Q: The target is a DUF6894 domain-containing protein from Bradyrhizobium.

Target sequence: MRFFFNVQDRLRIEDEVGREFSLASEAVAFAKHLAADIRCLETAVRPTLAIEVVAETAERIHREPVFA

Starting nanobody, numbered sequentially along the chain: QVQLVESGGGLVQAGGSLRLSCAASESISSFFAMGWFRQAPGPEREFVATILIGHDIPYYRNSVKGRFTISRDNAKNTVYLQMNNMKPEDTAVYYCAANSRTTRRYFFDPDYWGQGTQVTVSS

A model of the two together, with the target as the first chain:
């Protein structure tokens, strides 16, 4: 199944390509790794920044905050 | 230290296509993100497209979706912007931009900038 990794902050920026995973849990794990990589940036904290995981069916699977 | 050199700008008729190139002075695999911003007459430089290098995820400004495609060639240390079905409102100076993995910034707030290349779309 194809999952999309949208960037949410003040605006929503859509992933138009997506990536194939067998399980939704694999897509969530990918989003957590992506969020961790972004969080390692030392600039200002962005408390509304998140990665939104959306299935190709348009179902919103998960929202991973980049900052705790 | 890091140099980004844009090429491929110029004059194109509305509906036409143009391909921008950005060559980096070092391996693009060392960047977190690379992409394109543009500045038309007016106060602000606007986001156009970026690609997260390690994750291979492209992001686009809504007004260019379906018309512009960002891509890369790691062997040439180059990122491309293919611009199709161009409109007069696409007229701007286009800047290549990059985020270093070692100089930490938010990826929509780049560390490095090219000098810019003029793109003009005639009606």
């Amino acid at each position: 199944m194809r999952f999309f990794f949208n960037v949410q902050d003040r605006l929503r920026i859509e992933d138009e390509v997506g990536r194939e995973f067998s399980l939704a849990s694999e897509a969530v794990a990918f989003a957590k790794h992506l969020a961790a990589d972004i969080r390692c940036l030392e600039t200002a904290v962005r408390p509304t920044l998140a990665i939104e995981v959306v299935a190709e069916t348009a179902e919103r699977i998960h929202r991973e905050p980049v900052f705790a | 230290q890091v140099q980004l050199v844009e090429s491929g700008g110029g004059l194109v008729q509305a509906g036409g296509s143009l391909r921008l190139s950005c060559a980096a002075s070092e391996s693009i695999s060392s960047f977190f993100a690379m992409g394109w911003f543009r500045q038309a007459p007016g106060p602000e430089r606007e986001f156009v497209a970026t690609i997260l290098i390690g994750h291979d995820i492209p992001y686009y400004r809504n007004s260019v979706k379906g018309r512009f495609t960002i891509s890369r060639d790691n062997a040439k240390n180059t990122v491309y912007l293919q611009m199709n079905n161009m409109k007069p409102e696409d007229t701007a100076v286009y800047y290549c931009a990059a985020n270093s993995r070692t100089t930490r910034r938010y990826f929509f707030d780049p560390d490095y900038w090219g000098q810019g290349t003029q793109v003009t779309v005639s009606s």

A: All the structures and binding outcomes here are computed by a model, and none is measured.

Q: What does the first step, H55V with R104K in the binder, do?

A: Predicted affinity falls. His55, in CDR2, lies against the target's helical Phe30, Leu34 and Asp37 and hydrogen-bonds to Asp37 and Arg19, while Arg104, in CDR3, only grazes target residues 40 to 43. Valine is shorter and cannot make a side-chain hydrogen bond, which may matter, but the variant has no reliable pose to show it.

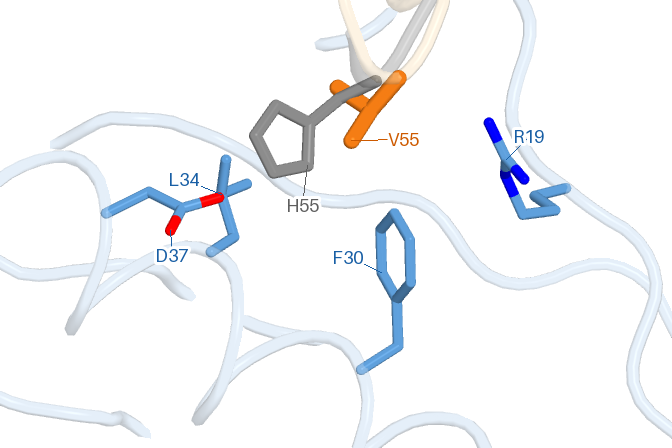
H55V near target Arg19, Phe30, Leu34 and Asp37, with the old side chain gray, the new one orange and target residues blue. In every panel, a dashed line is a polar contact in that particular model; the text goes by what most predictions agree on, which may be fewer bonds.

Q: What about T103I alone, in CDR3?

A: It is predicted to be harmful. Thr103 has no lasting contact with the target and the isoleucine variant cannot be placed with confidence, so the contacts offer no explanation.

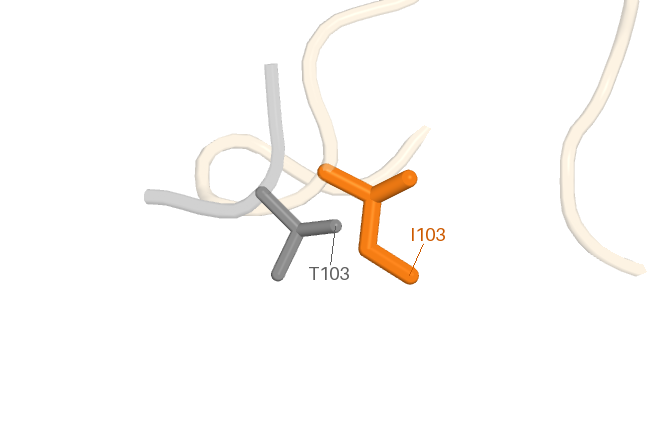
T103I, with no target residue close enough to draw.

Q: And I57R with F108L?

A: Predicted affinity falls again. The binder's Ile57 rests against target Asp15 and Phe30, and its Phe108 against target Ile13. Arginine brings a long, charged chain to a partly hydrophobic site, and leucine removes a ring. With the new pose uncertain, either could be responsible.

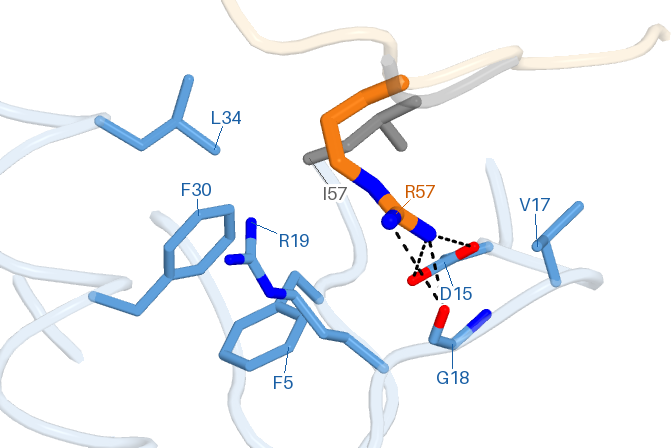
I57R among target residues including Asp15, Arg19 and Phe30.

Q: How do Y59R and Y106W fare?

A: They are predicted to be very harmful, and no dependable pose emerges. Tyr59 in CDR2 hydrogen-bonds to the target's Phe5 backbone and lies against its Val7, Ile13, Glu14 and Asp15. Arginine probably fits that spot poorly despite the nearby acids. Tryptophan also adds bulk where the binder's Tyr106 meets target Arg46 and Leu49.

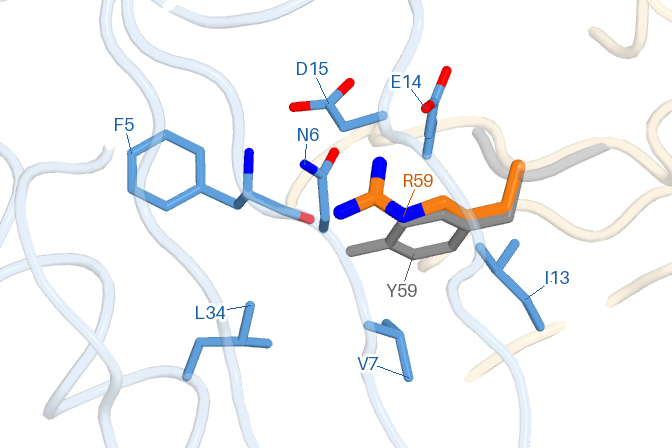
Y59R laid onto the earlier pose, near target Phe5, Val7, Ile13, Glu14 and Asp15.

Q: What happens with H55Y and Y106S?

A: Predicted affinity rises, and this becomes the incumbent. The binder's Tyr55 keeps histidine's contacts and also reaches target His33, touching it and hydrogen-bonding to its side chain and backbone. Ser106 gives up target Arg46 and Leu49 and merely brushes Glu42. A larger ring with a polar tip plausibly suits the helix's mixed surface, though the mutations share the credit.

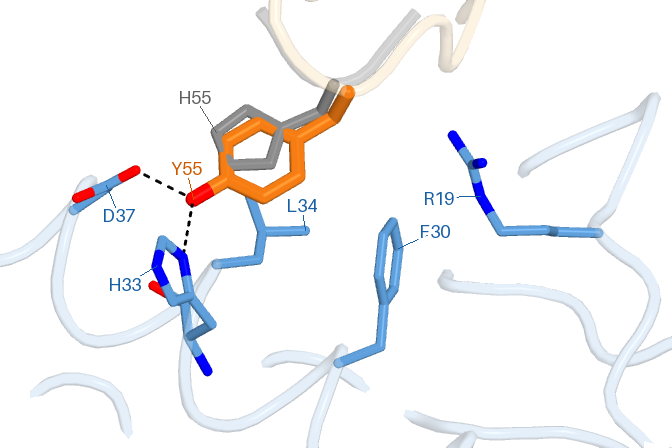
H55Y beside target Arg19, Phe30, His33, Leu34 and Asp37.

Q: On that incumbent, what do Y55F and Y59D do?

A: Predicted affinity falls sharply, leaving no trustworthy pose. Phenylalanine lacks the hydroxyl that Tyr55 can offer target His33 and Asp37. Aspartate removes the Tyr59 ring and puts negative charge near target Glu14 and Asp15. Both are plausible costs.

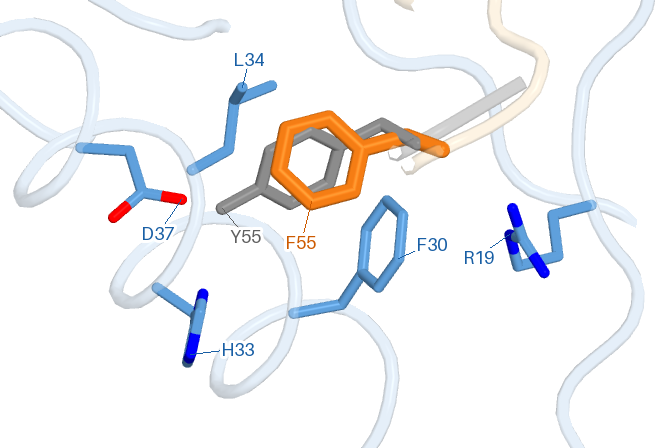
Y55F laid onto the earlier pose, near target Phe30, His33, Leu34 and Asp37.

Q: What about R105I and S106H, neighbors in CDR3?

A: The pair is predicted to be harmful. Arg105 makes a backbone-to-backbone hydrogen bond with target Leu41, whereas Ile105 only skims target Ile38 and Glu42. His106 trades serine's faint contact with target Glu42 for one with Arg46. Since a backbone bond disappears, the loop has probably shifted.

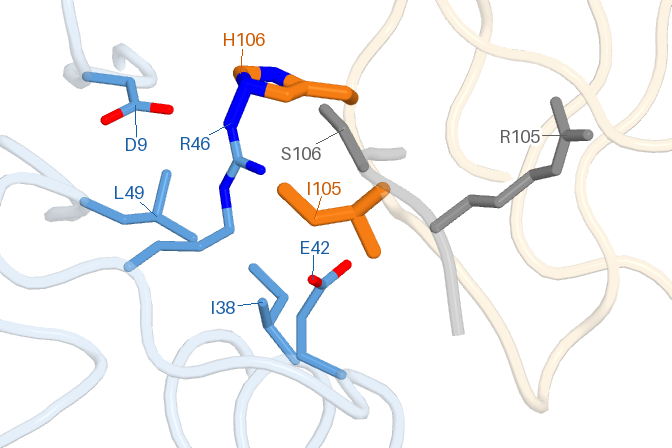
R105I and S106H near target Ile38, Glu42 and Arg46, with the old binder laid onto the new pose.

Q: And R101K, in the same loop?

A: It is predicted to be harmless but no real gain, so the incumbent stays. Both side chains are positive, and both only graze target Leu41.

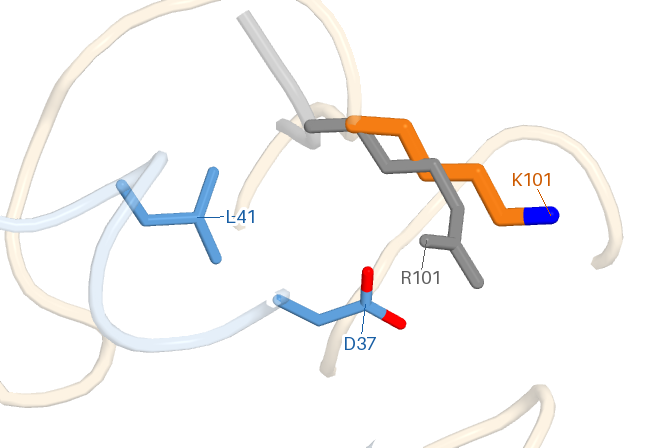
R101K near target Asp37 and Leu41.

Q: What comes of P58I with D111N?

A: Predicted affinity rises, and both are carried forward. In CDR2, Ile58 keeps proline's contact with target Val17 and adds a backbone-to-backbone hydrogen bond with Glu16. Proline has no backbone NH to donate, so replacing it may enable this pairing. Position 111 in CDR3 makes no lasting contact either way, though its contribution cannot be excluded.

Elsewhere, the binder's Ile57 gains target Phe5, Arg104 bonds to the target's Glu42 backbone, and Tyr55 exchanges its bond to the target's His33 side chain for one to the Leu34 backbone.

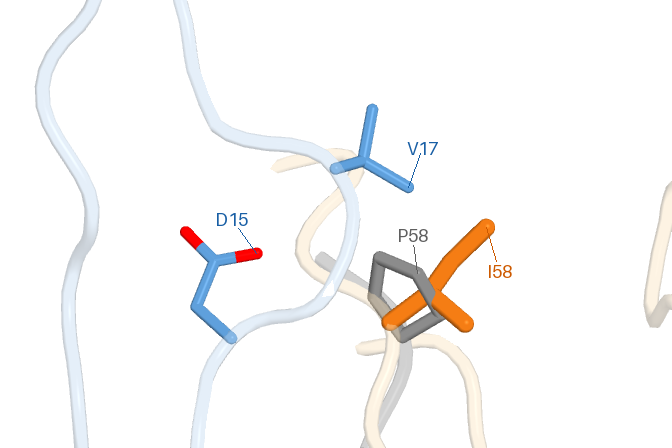
P58I beside target Asp15 and Val17.

Q: How about I57N and Y59M?

A: Together they are predicted to be very harmful, with no settled pose. Asparagine puts a polar amide where Ile57 meets target Phe5, Asp15 and Phe30. Methionine is hydrophobic but has neither the ring nor the hydroxyl of Tyr59, so the fit against target Phe5, Val7 and Ile13 probably suffers.

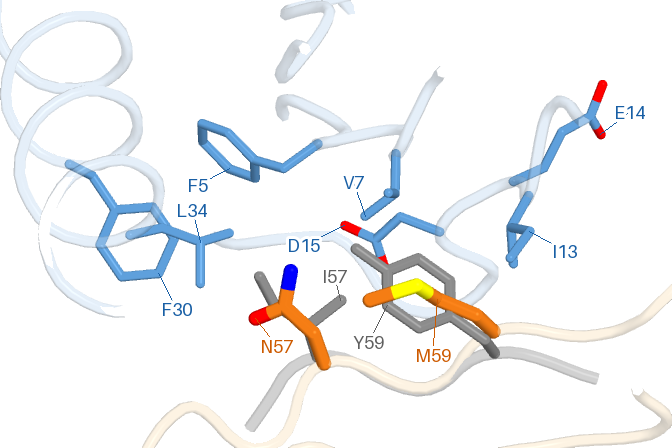
Y59M and I57N among target Phe5, Val7, Ile13, Asp15 and Phe30.

Q: What if T103I returns, alongside D109Q?

A: This step is predicted to be helpful and gives a new incumbent. Binder position 103 brushes target Leu41 before and after, and position 109, also in CDR3, has no lasting contact. The binder's Leu52 now meets target Leu34, while Tyr55 loses its bond to that residue's backbone.

These contacts explain little. T103I alone lowers predicted affinity in the starting design, so the difference may lie in the changed background or in removing the charge at 109.

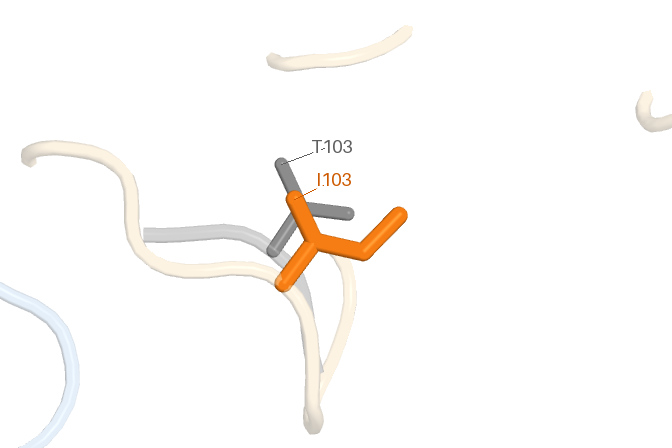
T103I, with no target residue near enough to be shown.

Q: What do Y55S and S100D do?

A: Predicted affinity falls steeply, and the pose becomes unreliable. Serine keeps a hydroxyl but is probably too short to span target Phe30, His33, Leu34 and Asp37 as Tyr55 does. In CDR3, aspartate adds charge where Ser100 lightly touches the hydrophobic target Leu41.

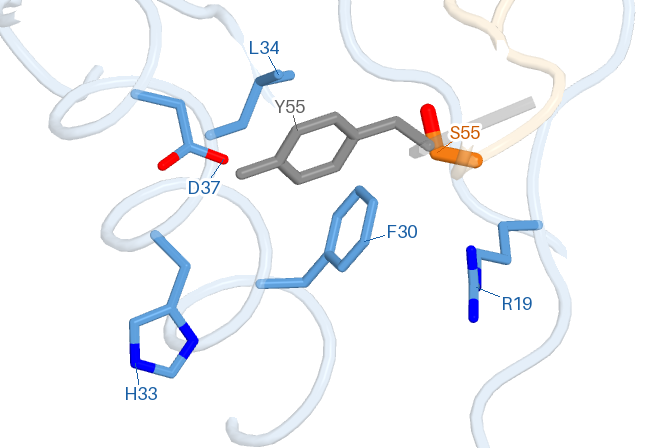
Y55S near target Phe30, His33, Leu34 and Asp37.

Q: And Y55Q with R104M?

A: These too are predicted to be very harmful, with no credible pose. Glutamine can hydrogen-bond but has no ring to lay against the target helix. The binder's Arg104 now contacts target Leu41 and Thr43 and bonds to the Glu42 backbone, and methionine lacks its polar end. Either loss could count.

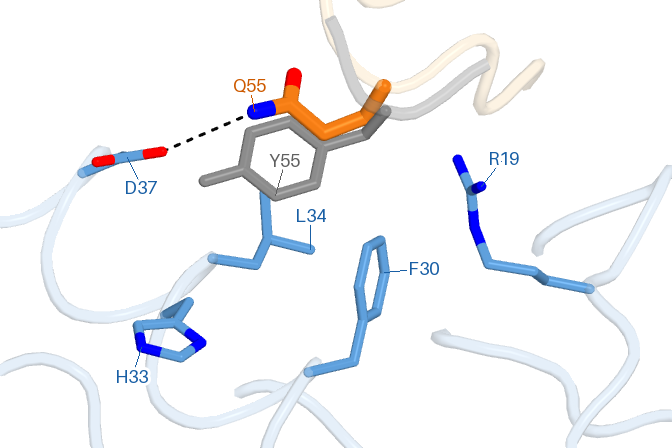
Y55Q near target Arg19, Phe30, His33, Leu34 and Asp37.

Q: How does R101K do on the present incumbent?

A: Predicted affinity is about unchanged, and the mutation is not kept. Lysine again just brushes target Leu41, as arginine does, which suggests either will serve here.

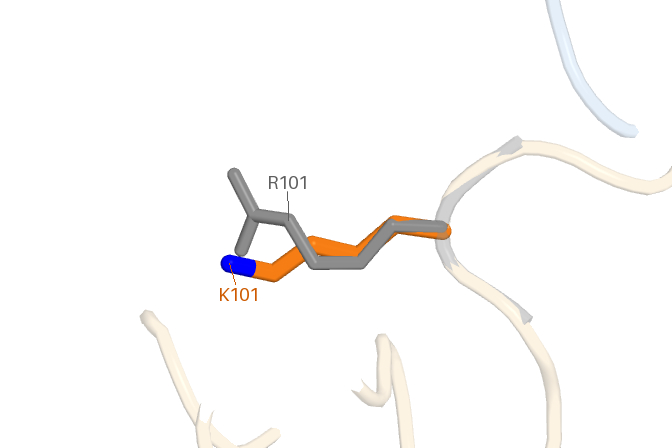
R101K, with no target residue within drawing range.

Q: What about F32M in CDR1 with D56E in CDR2?

A: A large fall in affinity is predicted. Phe32 lies against Ile38 and Leu41 on the target helix, and methionine keeps only Leu41. Binder position 56 grazes target Arg19 with either acid. The lost hydrophobic contact seems the likelier cause, though it is not isolated.

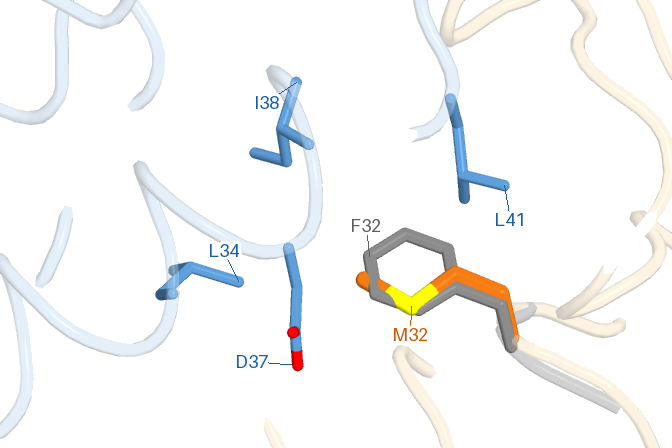
F32M beside target Leu34, Asp37, Ile38 and Leu41.

Q: How do I57F and R104K fare?

A: They are predicted to be very harmful, and the binder cannot be placed reliably. A phenyl ring may crowd the space Ile57 fills beside target Phe5 and Asp15. Lysine keeps Arg104's charge but may not reproduce its bond to the target's Glu42 backbone.

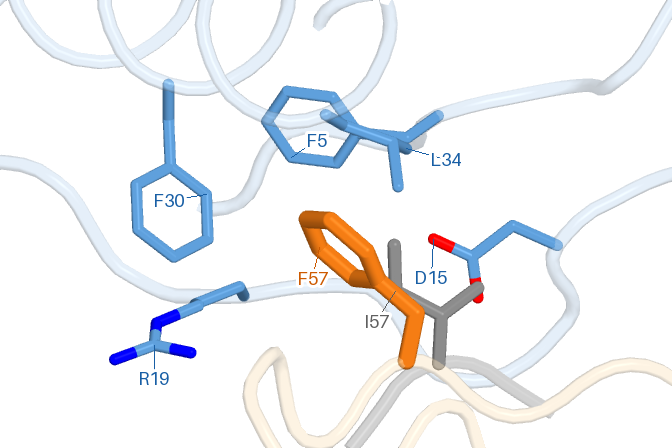
I57F among target Phe5, Asp15, Arg19, Phe30 and Leu34.

Q: And I57V with S106H?

A: Predicted affinity falls. The smaller Val57 keeps target Asp15 and touches Phe30 but loses Phe5. In the incumbent, Ser106 hydrogen-bonds to target Glu42 and Arg46, while His106 leans against both and bonds only to Glu42. Each loss may contribute.

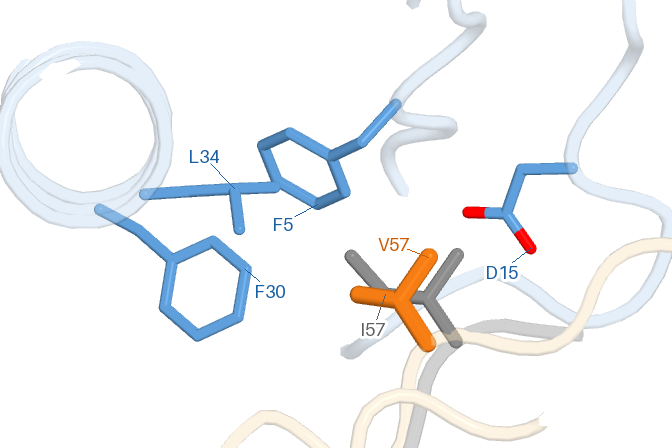
I57V near target Phe5, Asp15, Phe30 and Leu34.

Q: What happens with Y55R and F108G?

A: The combination is predicted to be very harmful. The binder's Arg55 forms a salt bridge with target Asp37 and keeps Arg19, Phe30 and its side-on contact with His33, but loses Leu34 and the bond to the His33 backbone. Gly108 gives up target Ile13.

Binder Phe32, Leu52 and Ile57 also lose target Ile38, Leu34 and Phe5, respectively, although Phe107 gains backbone hydrogen bonds to target Glu42 and Arg46. The new polar contacts seem not to repay the lost hydrophobic ones.

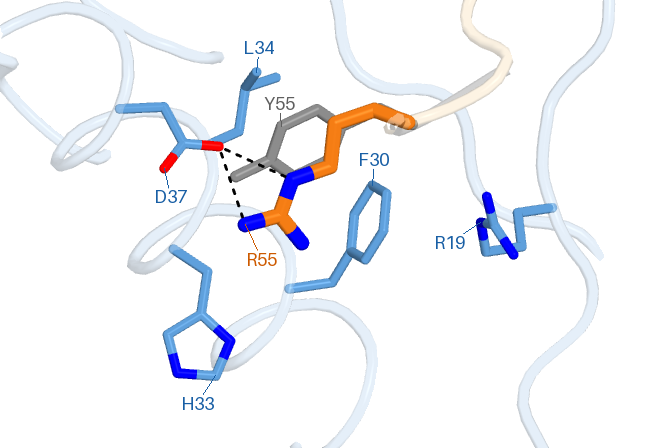
Y55R beside target Arg19, Phe30, His33, Leu34 and Asp37.

Q: And F108G by itself?

A: Predicted affinity rises, so it joins the incumbent. The contact with target Ile13 goes, as does binder Arg104's bond to the target's Glu42 backbone, but Phe107 again gains its backbone bonds to target Glu42 and Arg46. Glycine's flexibility may let CDR3 settle against that loop. This also points to Y55R as the harmful mutation in the previous step.

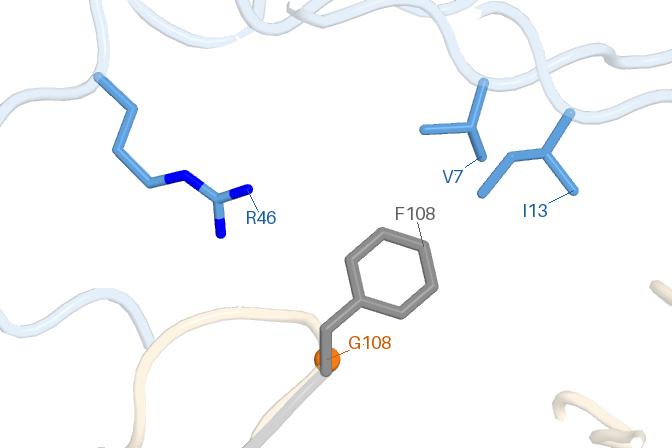
F108G near target Val7, Ile13 and Arg46.

Q: Which design is best overall?

A: The one carrying H55Y, P58I, T103I, Y106S, F108G, D109Q and D111N. Its predicted affinity is far above the start's, and its interface is modelled with confidence.

Final sequence: QVQLVESGGGLVQAGGSLRLSCAASESISSFFAMGWFRQAPGPEREFVATILIGYDIIYYRNSVKGRFTISRDNAKNTVYLQMNNMKPEDTAVYYCAANSRTIRRSFGQPNYWGQGTQVTVSS

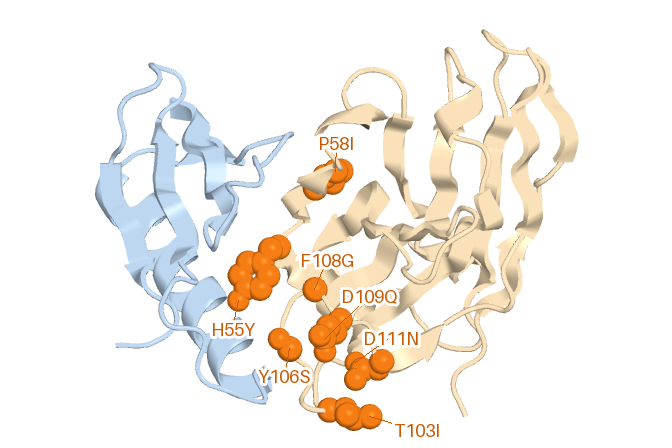
The final complex, with the target pale blue, the binder pale orange and the side chains that differ from the start as orange spheres.

Q: What does this target want from a binder?

A: The predictions favor hydrophobic cover for its helix, with hydrogen bonds around it. Binder position 55 does best as tyrosine, whose ring and hydroxyl suit target Phe30, His33, Leu34 and Asp37. Binder Phe32, Leu52 and Phe107 extend that cover over target Leu34, Ile38 and Leu41.

Along the target's strands and acidic loop, they favor isoleucine at binder position 57, a residue at 58 whose backbone can pair with target Glu16, and tyrosine at 59 to reach target Phe5, Val7 and Ile13. Framework Lys65 supplies salt bridges to target Glu14 and Glu16.

In CDR3, they favor a small, polar Ser106 and a flexible Gly108, with the backbones of Arg105 and Phe107 bonding to target Leu41, Glu42 and Arg46.

The changes to avoid are losing the ring at binder position 32, 55 or 59, trading Tyr55 for a salt bridge, altering the size or polarity of Ile57, and replacing Arg104. Most of these warnings rest on paired mutations, so they are less certain for any single position.